Target, a DUF1643 domain-containing protein from Bacillaceae: MTRPWLPNEIIRTTFDKRGEHRFYLNCTWEQTKKKALFIMLNPSLANQETCDPTVDKCIHFAKKKNCGSIEIVNLFSLISPNPNELLSKEVKSHSENINYISQSIQNSDFIVAAWGEQGVWFNACYKVLALVETFDKQLYCLGTNRHGLPRHPGRLGKNVEIVPYKIFGDS

Starting design, an 82-residue minibinder: MSLKEERNSAKIILKLFKELIKVLIKGGNIEDKAKIIVEEYKEKLSKSAKDIKVEYDEGKNIITVTFTLLDGEVQSFDLAVQ

Structure prediction before any mutation:
């Protein structure tokens, strides 16, 4: 269920011209605190006017880490409420999407991998991992599944902690 | 393909992407440098892909890597630093 943004939530979003792709979302509630970058699978319903449940979870986890804002970029830029529909789409990412991913990684000091099991689709997460490693950034996650993939926030309990992440890391 | 082979391929792909990102950072003859790097990785990834091609869009400063998998499926990846 979506909600309107609160009066203290300052929102910045970037979409393609047709509104079919969302490249970037920022929500700021405390400008003097650090920001958290979440890298997820693909955008859903959140936009300039409306928050969605997944973004709300990202805000919750960022607040637990004493952050004042979140940024969201995605492995795929196509807006889809059901990620399985990405498999049938010819164009899953706008050509500009990689620029938003790359700039957000370079400009962030607190980066959370949150793309879920489907982040290995078409090897999409490896371009993100290459950027993170090349720019010597520490990557974090909301825990991993049995295959070592970072969990998506949507079904996680409120008490999940953000922890360090390494995709080929030992155990 | 086994889980061990999939993990090994993923590590090689990650290394290829890091080398191409470094080419974008350094600049200068990007398309030629990217093509040389991709040629070196074709044998390393021969168990995963029939062919690997690379294109550079100078106007956007984006490298696109395209894999033709063993079953003929095509996968493309955009890399950028801006």
């Amino acid at each position: 269920m979506t909600r309107p943004w609160l009066p203290n939530e300052i929102i910045r979003t970037t979409f393609d011209k047709r509104g079919e792709h969302r490249f970037y979302l920022n929500c700021t509630w405390e400008q003097t605190k650090k920001k958290a970058l979440f890298i997820m699978l693909n955008p859903s319903l959140a936009n300039q006017e409306t928050c969605d449940p997944t973004v709300d979870k990202c805000i919750h986890f960022a607040k637990k880490k004493n952050c004042g804002s979140i940024e969201i970029v995605n492995l795929f830029s196509l807006i889809s409420p059901n990620p399985n529909e990405l498999l049938s789409k010819e164009v899953k990412s706008h050509s500009e999407n990689i620029n938003y991913i790359s700039q957000s990684i370079q400009n962030s000091d607190f980066i959370v991998a949150a793309w879920g099991e489907q982040g290995v689709w078409f090897n999409a997460c490896y371009k993100v991992l290459a950027l993170v490693e090349t720019f010597d950034k520490q990557l974090y996650c909301l825990g991993t599944n049995r295959h070592g993939l970072p969990r998506h926030p949507g079904r996680l309990g409120k008490n999940v902690e953000i922890v360090p992440y390494k995709i080929f890391g030992d155990s | 393909m086994s889980l061990k082979e999939e993990r090994n391929s993923a590590k090689i792909i990650l290394k290829l992407f890091k080398e191409l990102i470094k080419v974008l950072i350094k600049g200068g003859n990007i398309e030629d440098k990217a093509k040389i790097i991709v040629e070196e990785y074709k044998e390393k990834l021969s168990k995963s892909a029939k062919d690997i091609k690379v294109e550079y869009d100078e106007g956007k400063n984006i490298i696109t890597v395209t894999f033709t998998l063993l079953d003929g499926e095509v996968q493309s990846f955009d890399l950028a630093v801006q």

The site is a largely helical surface of the target with adjoining loops. The binder's first helix lies along target residues Y126 to F135 and reaches F168 in a loop. Its third strand and C-terminal tail meet target F122, N123, K127 and the helix spanning I98 to Q106. All structures and binding effects here come from computed models of the interface, and none is measured. Each step mutates the parent, meaning the best design so far.

## Step 1: Q75F

Once Q75F is made, the binder is predicted to grip the target far more loosely than the parent does. In the third strand, Q75 rests against target F122 and hydrogen-bonds to N123. Phenylalanine cannot form that bond and only grazes F122, so the ring appears to offer little in return. Binder Q82 also loses its backbone hydrogen bond to target N99.

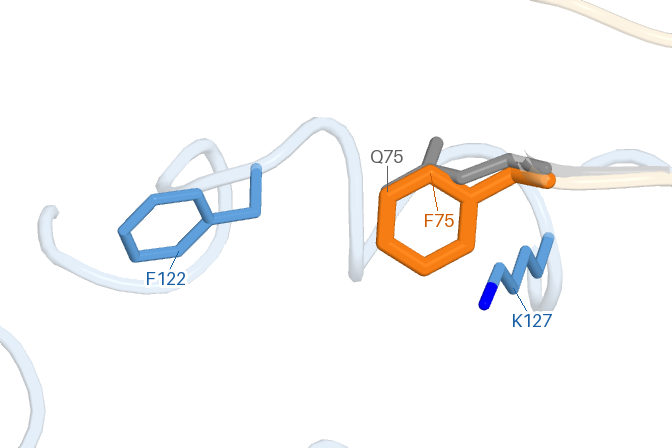
Q75F near target F122 and K127, with the old binder overlaid on the new pose, the old side chain in gray, the new in orange and target residues in blue. The close-ups each come from a single predicted structure, whose polar contacts are dashed; a bond that most other predictions lack is treated as absent in the text.

## Step 2: R7I

R7I reduces predicted binding. Early in the first helix, R7 lies against target F168 and donates a hydrogen bond to its backbone. Isoleucine keeps the nonpolar contact but has no side-chain donor, which probably accounts for the decline.

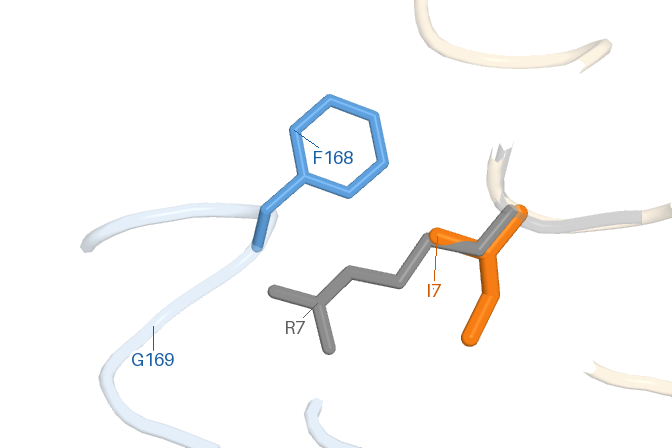
R7I beside target F168 and G169.

## Step 3: A80E

On this prediction, A80E would make binding much weaker. A80, in the tail, touches target I98 and hydrogen-bonds through its backbone to S102. The variant cannot be placed reliably on the target, so its contacts are unknown. A longer, charged side chain may fit poorly where the backbone runs so close to the target helix.

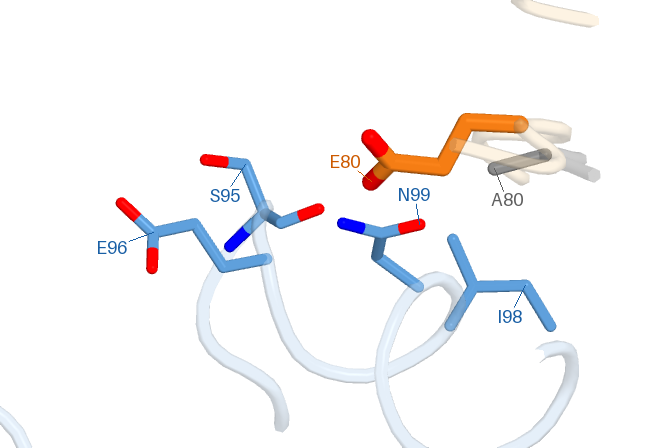
A80E with target S95, E96, I98 and N99.

## Step 4: A10S

Swapped into the parent, A10S severely impairs modelled binding. The methyl group of A10, in the first helix, meets the rings of target Y126 and F168. No dependable binding arrangement emerges for serine. Its hydroxyl plausibly adds both bulk and an unsatisfied polar group to a tight, nonpolar spot.

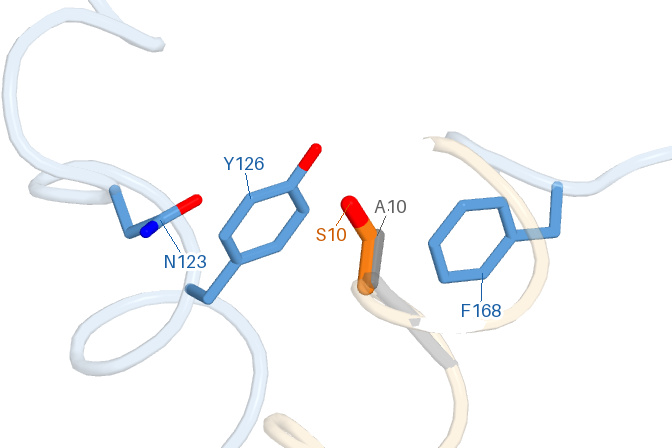
A10S overlaid on the earlier design's pose, near target N123, Y126 and F168.

## Step 5: A10G

Benchmarked against the parent, the A10G variant ranks higher for predicted binding. Glycine makes only slight contact with target Y126 and F168, but binder I13 now reaches Y126. Although glycine usually costs a helix some stability, removing the methyl may let this one settle more favorably against the rings. A10G is carried forward in the new parent.

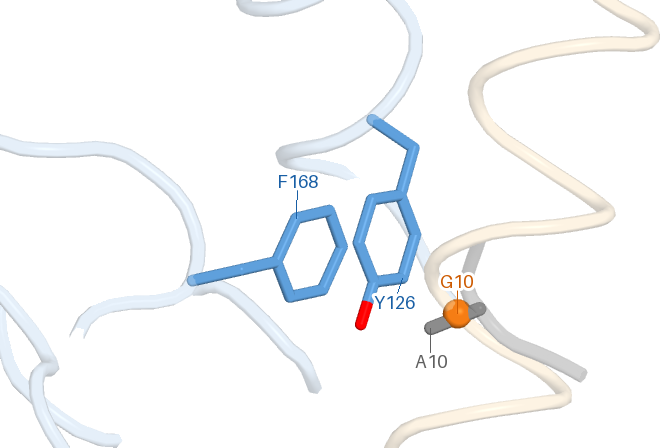
A10G facing target Y126 and F168.

## Step 6: F17V

With F17V, the binder is expected to hold the target less tightly than the parent does. F17, midway along the first helix, lies against target Y126 and K127, whereas the shorter valine touches A130 instead. Losing the ring's broad surface is the likely cost. Backbone hydrogen bonds from binder V81 to target Q103 and from binder Q82 to target N99 also disappear.

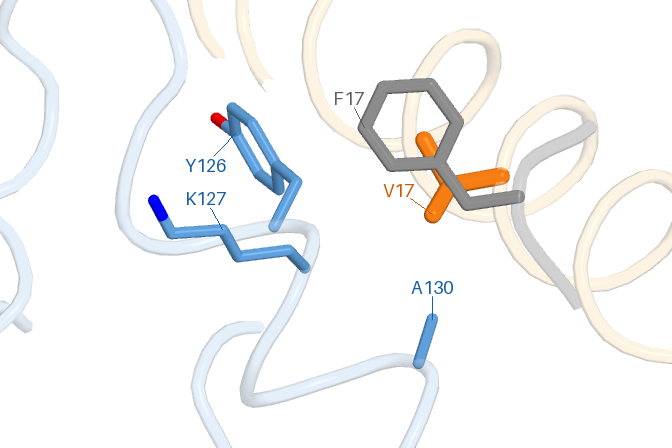
F17V among target Y126, K127 and A130.

## Step 7: I21E

What I21E does is sharply reduce computed binding. One helical turn beyond F17, I21 sits against target A130, L131 and T134. The glutamate variant has no trustworthy pose, so the explanation rests on general chemistry: burying a carboxylate in this mostly nonpolar patch would strip it of water with little compensation.

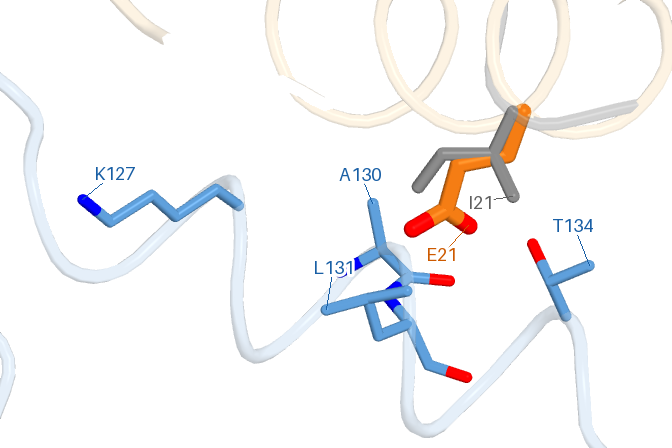
I21E overlaid on the earlier design's pose, near target K127, A130, L131 and T134.

## Step 8: G10F

G10F would make binding far weaker, according to the prediction. Where glycine merely brushes target Y126 and F168, phenylalanine engages both and also L129, so the added contact does not itself explain the result. Since glycine outperforms alanine, and serine and phenylalanine fare badly, position 10 seems to need minimal bulk, perhaps to keep the helix close to the target.

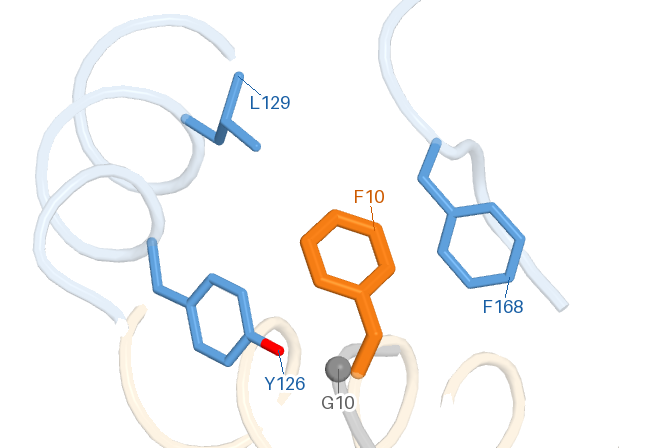
G10F against target Y126, L129 and F168.

## Step 9: F17Q

Introduced into the parent, F17Q greatly impairs predicted binding. Glutamine retains the ring's contacts with target Y126 and K127 and adds a hydrogen bond to the K127 backbone. Elsewhere, binder F77 parts from target N123, and binder V81 loses its bond to target Q103. Together with F17V, this suggests that position 17 needs both size and nonpolar character, which a new hydrogen bond does not replace.

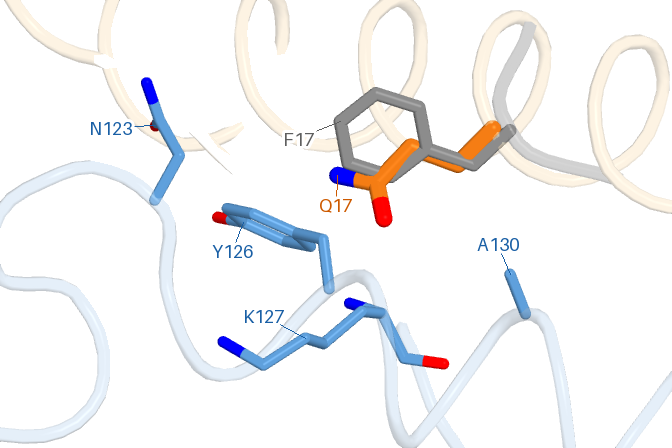
F17Q with target N123, Y126, K127 and A130.

## Step 10: I25A

Against the parent, the I25A variant ranks far lower for modelled binding. I25, late in the first helix, rests on target F135, while alanine makes no consistent contact with the target. The bond between binder V81 and target Q103 is lost as well. The size of the drop suggests that the isoleucine anchors this end of the helix.

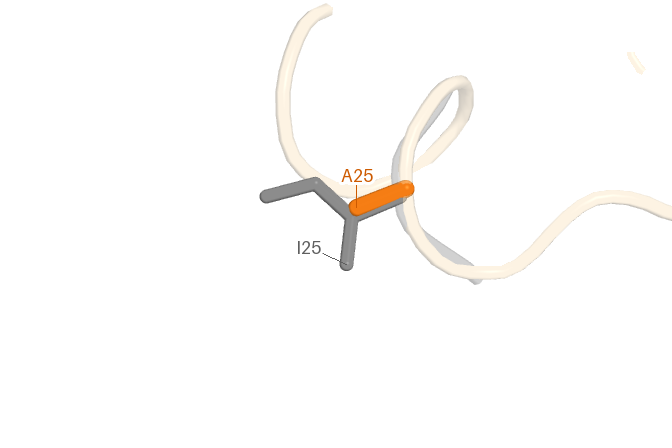
I25A with the old binder overlaid on the new pose and no target residue near enough to be drawn.

## Step 11: K18V

Once K18V is made, the predicted grip on the target is much looser than the parent's. K18, in the first helix, lies along target A130 and E133 and forms a salt bridge with E133. The variant binds in a different orientation, with valine against target Y126, L129, A130 and F168. The charge pair may therefore help to hold the helix in register.

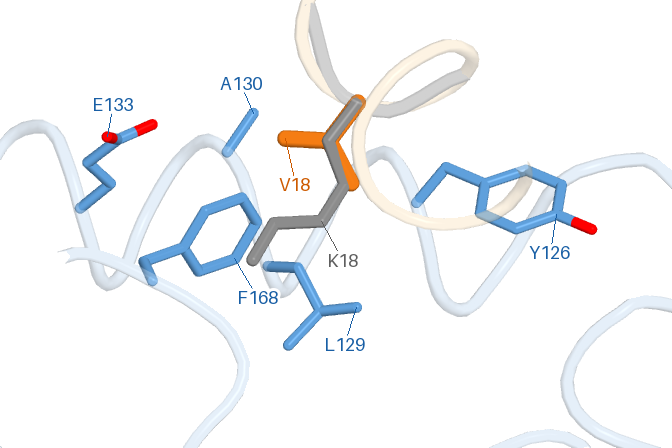
K18V with the old binder overlaid on the new pose, showing target Y126, L129, A130, E133 and F168.

## Step 12: Q75M

Q75M reduces expected binding. Methionine preserves glutamine's contact with target F122 but not its hydrogen bond to N123. The penalty is smaller than for Q75F, possibly because a flexible chain fits against F122 better than a rigid ring does. Both results are consistent with a preference for the polar amide.

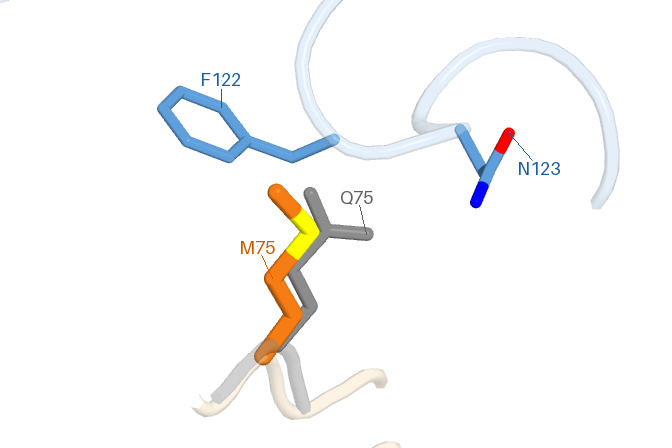
Q75M beside target F122 and N123.

## Step 13: K60R

On this prediction, K60R would leave binding about the same. In the parent, the loop residue K60 only skims target S95. Arginine lies against S95 and hydrogen-bonds to it, including its backbone, and to target N99. These bonds bring no clear gain, perhaps because they replace similar ones with water. The parent keeps K60.

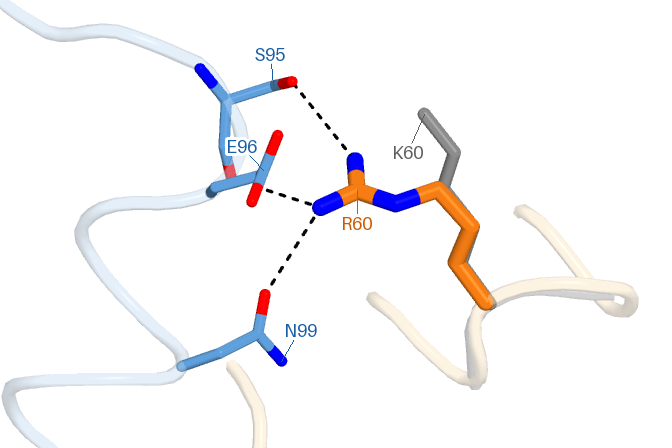
K60R near target S95, E96 and N99.

## Step 14: K18Q

Placed in the parent, K18Q impairs computed binding. Glutamine still lies along target A130 and E133, but a neutral hydrogen bond to E133 replaces the salt bridge, and binder V81 loses its bond to target Q103. The decline is milder than with K18V, suggesting that a long polar side chain does part of lysine's job and that the charge supplies the rest.

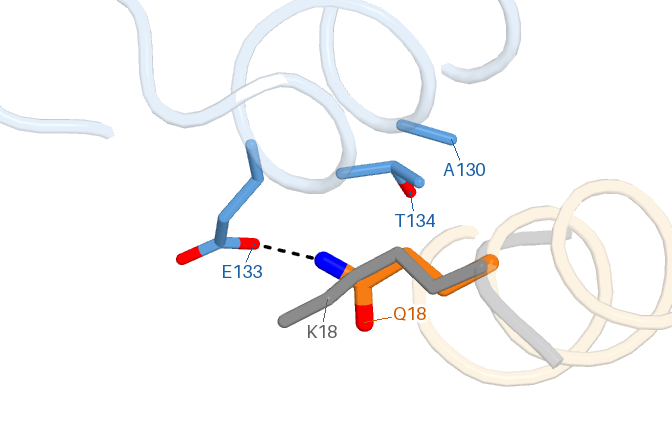
K18Q with target A130, E133 and T134.

## Step 15: F77V

Benchmarked against the parent, the F77V variant ranks higher for predicted binding. In the third strand, F77 contacts target F122 and N123, whereas valine contacts N123 and K127. A compact, β-branched residue suits a strand and may seat it better, although the contacts alone do not establish this. The bond between binder V81 and target Q103 is lost here too, so its loss is unlikely to explain the earlier declines by itself. F77V is kept.

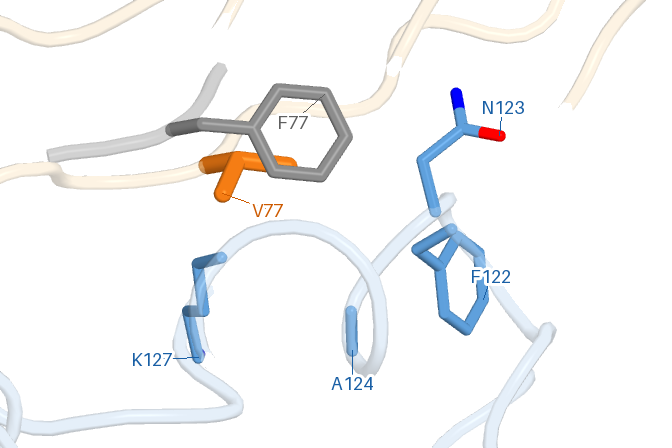
F77V among target F122, N123, A124 and K127.

## Final design

The best design combines A10G and F77V. It is predicted to bind better than the starting design, and its interface is modelled with confidence.

Final sequence: MSLKEERNSGKIILKLFKELIKVLIKGGNIEDKAKIIVEEYKEKLSKSAKDIKVEYDEGKNIITVTFTLLDGEVQSVDLAVQ

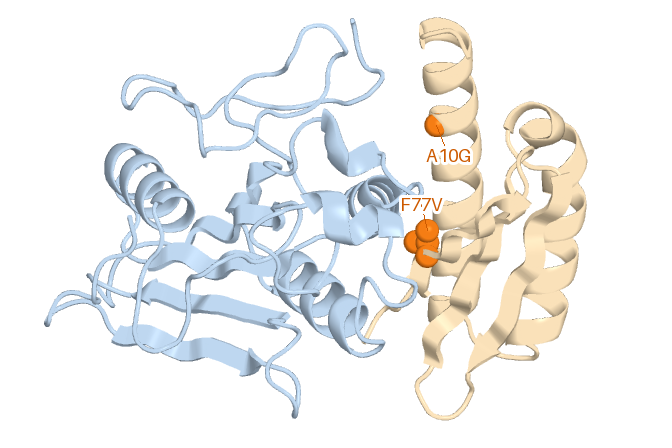
The whole final complex, with the target in pale blue, the binder in pale orange and side chains that differ from the start as orange spheres.

## What the target wants from a binder

The predictions favor a helix with a nonpolar face: a large ring at binder position 17 against target Y126 and K127, isoleucine at 21 against A130, L131 and T134, and isoleucine at 25 against F135. Binder L14 and I13 extend this face but were not varied. Position 10 does best as glycine, leaving room for target Y126 and F168, and position 18 as a positively charged partner for target E133.

Along the strand and tail, the predictions favor compact valine at binder position 77 and retaining alanine at 80, close to target I98 and S102. R7 and Q75 outperform their nonpolar replacements, although their initial hydrogen bonds are not evident in the final model. Position 60 accepts lysine or arginine.

The changes to avoid are added bulk at binder position 10, a smaller or polar residue at 17, glutamate at 21 or 80, truncation at 25 and loss of charge at 18. Extra contacts alone do not improve predicted binding here, and both gains come from making a side chain smaller.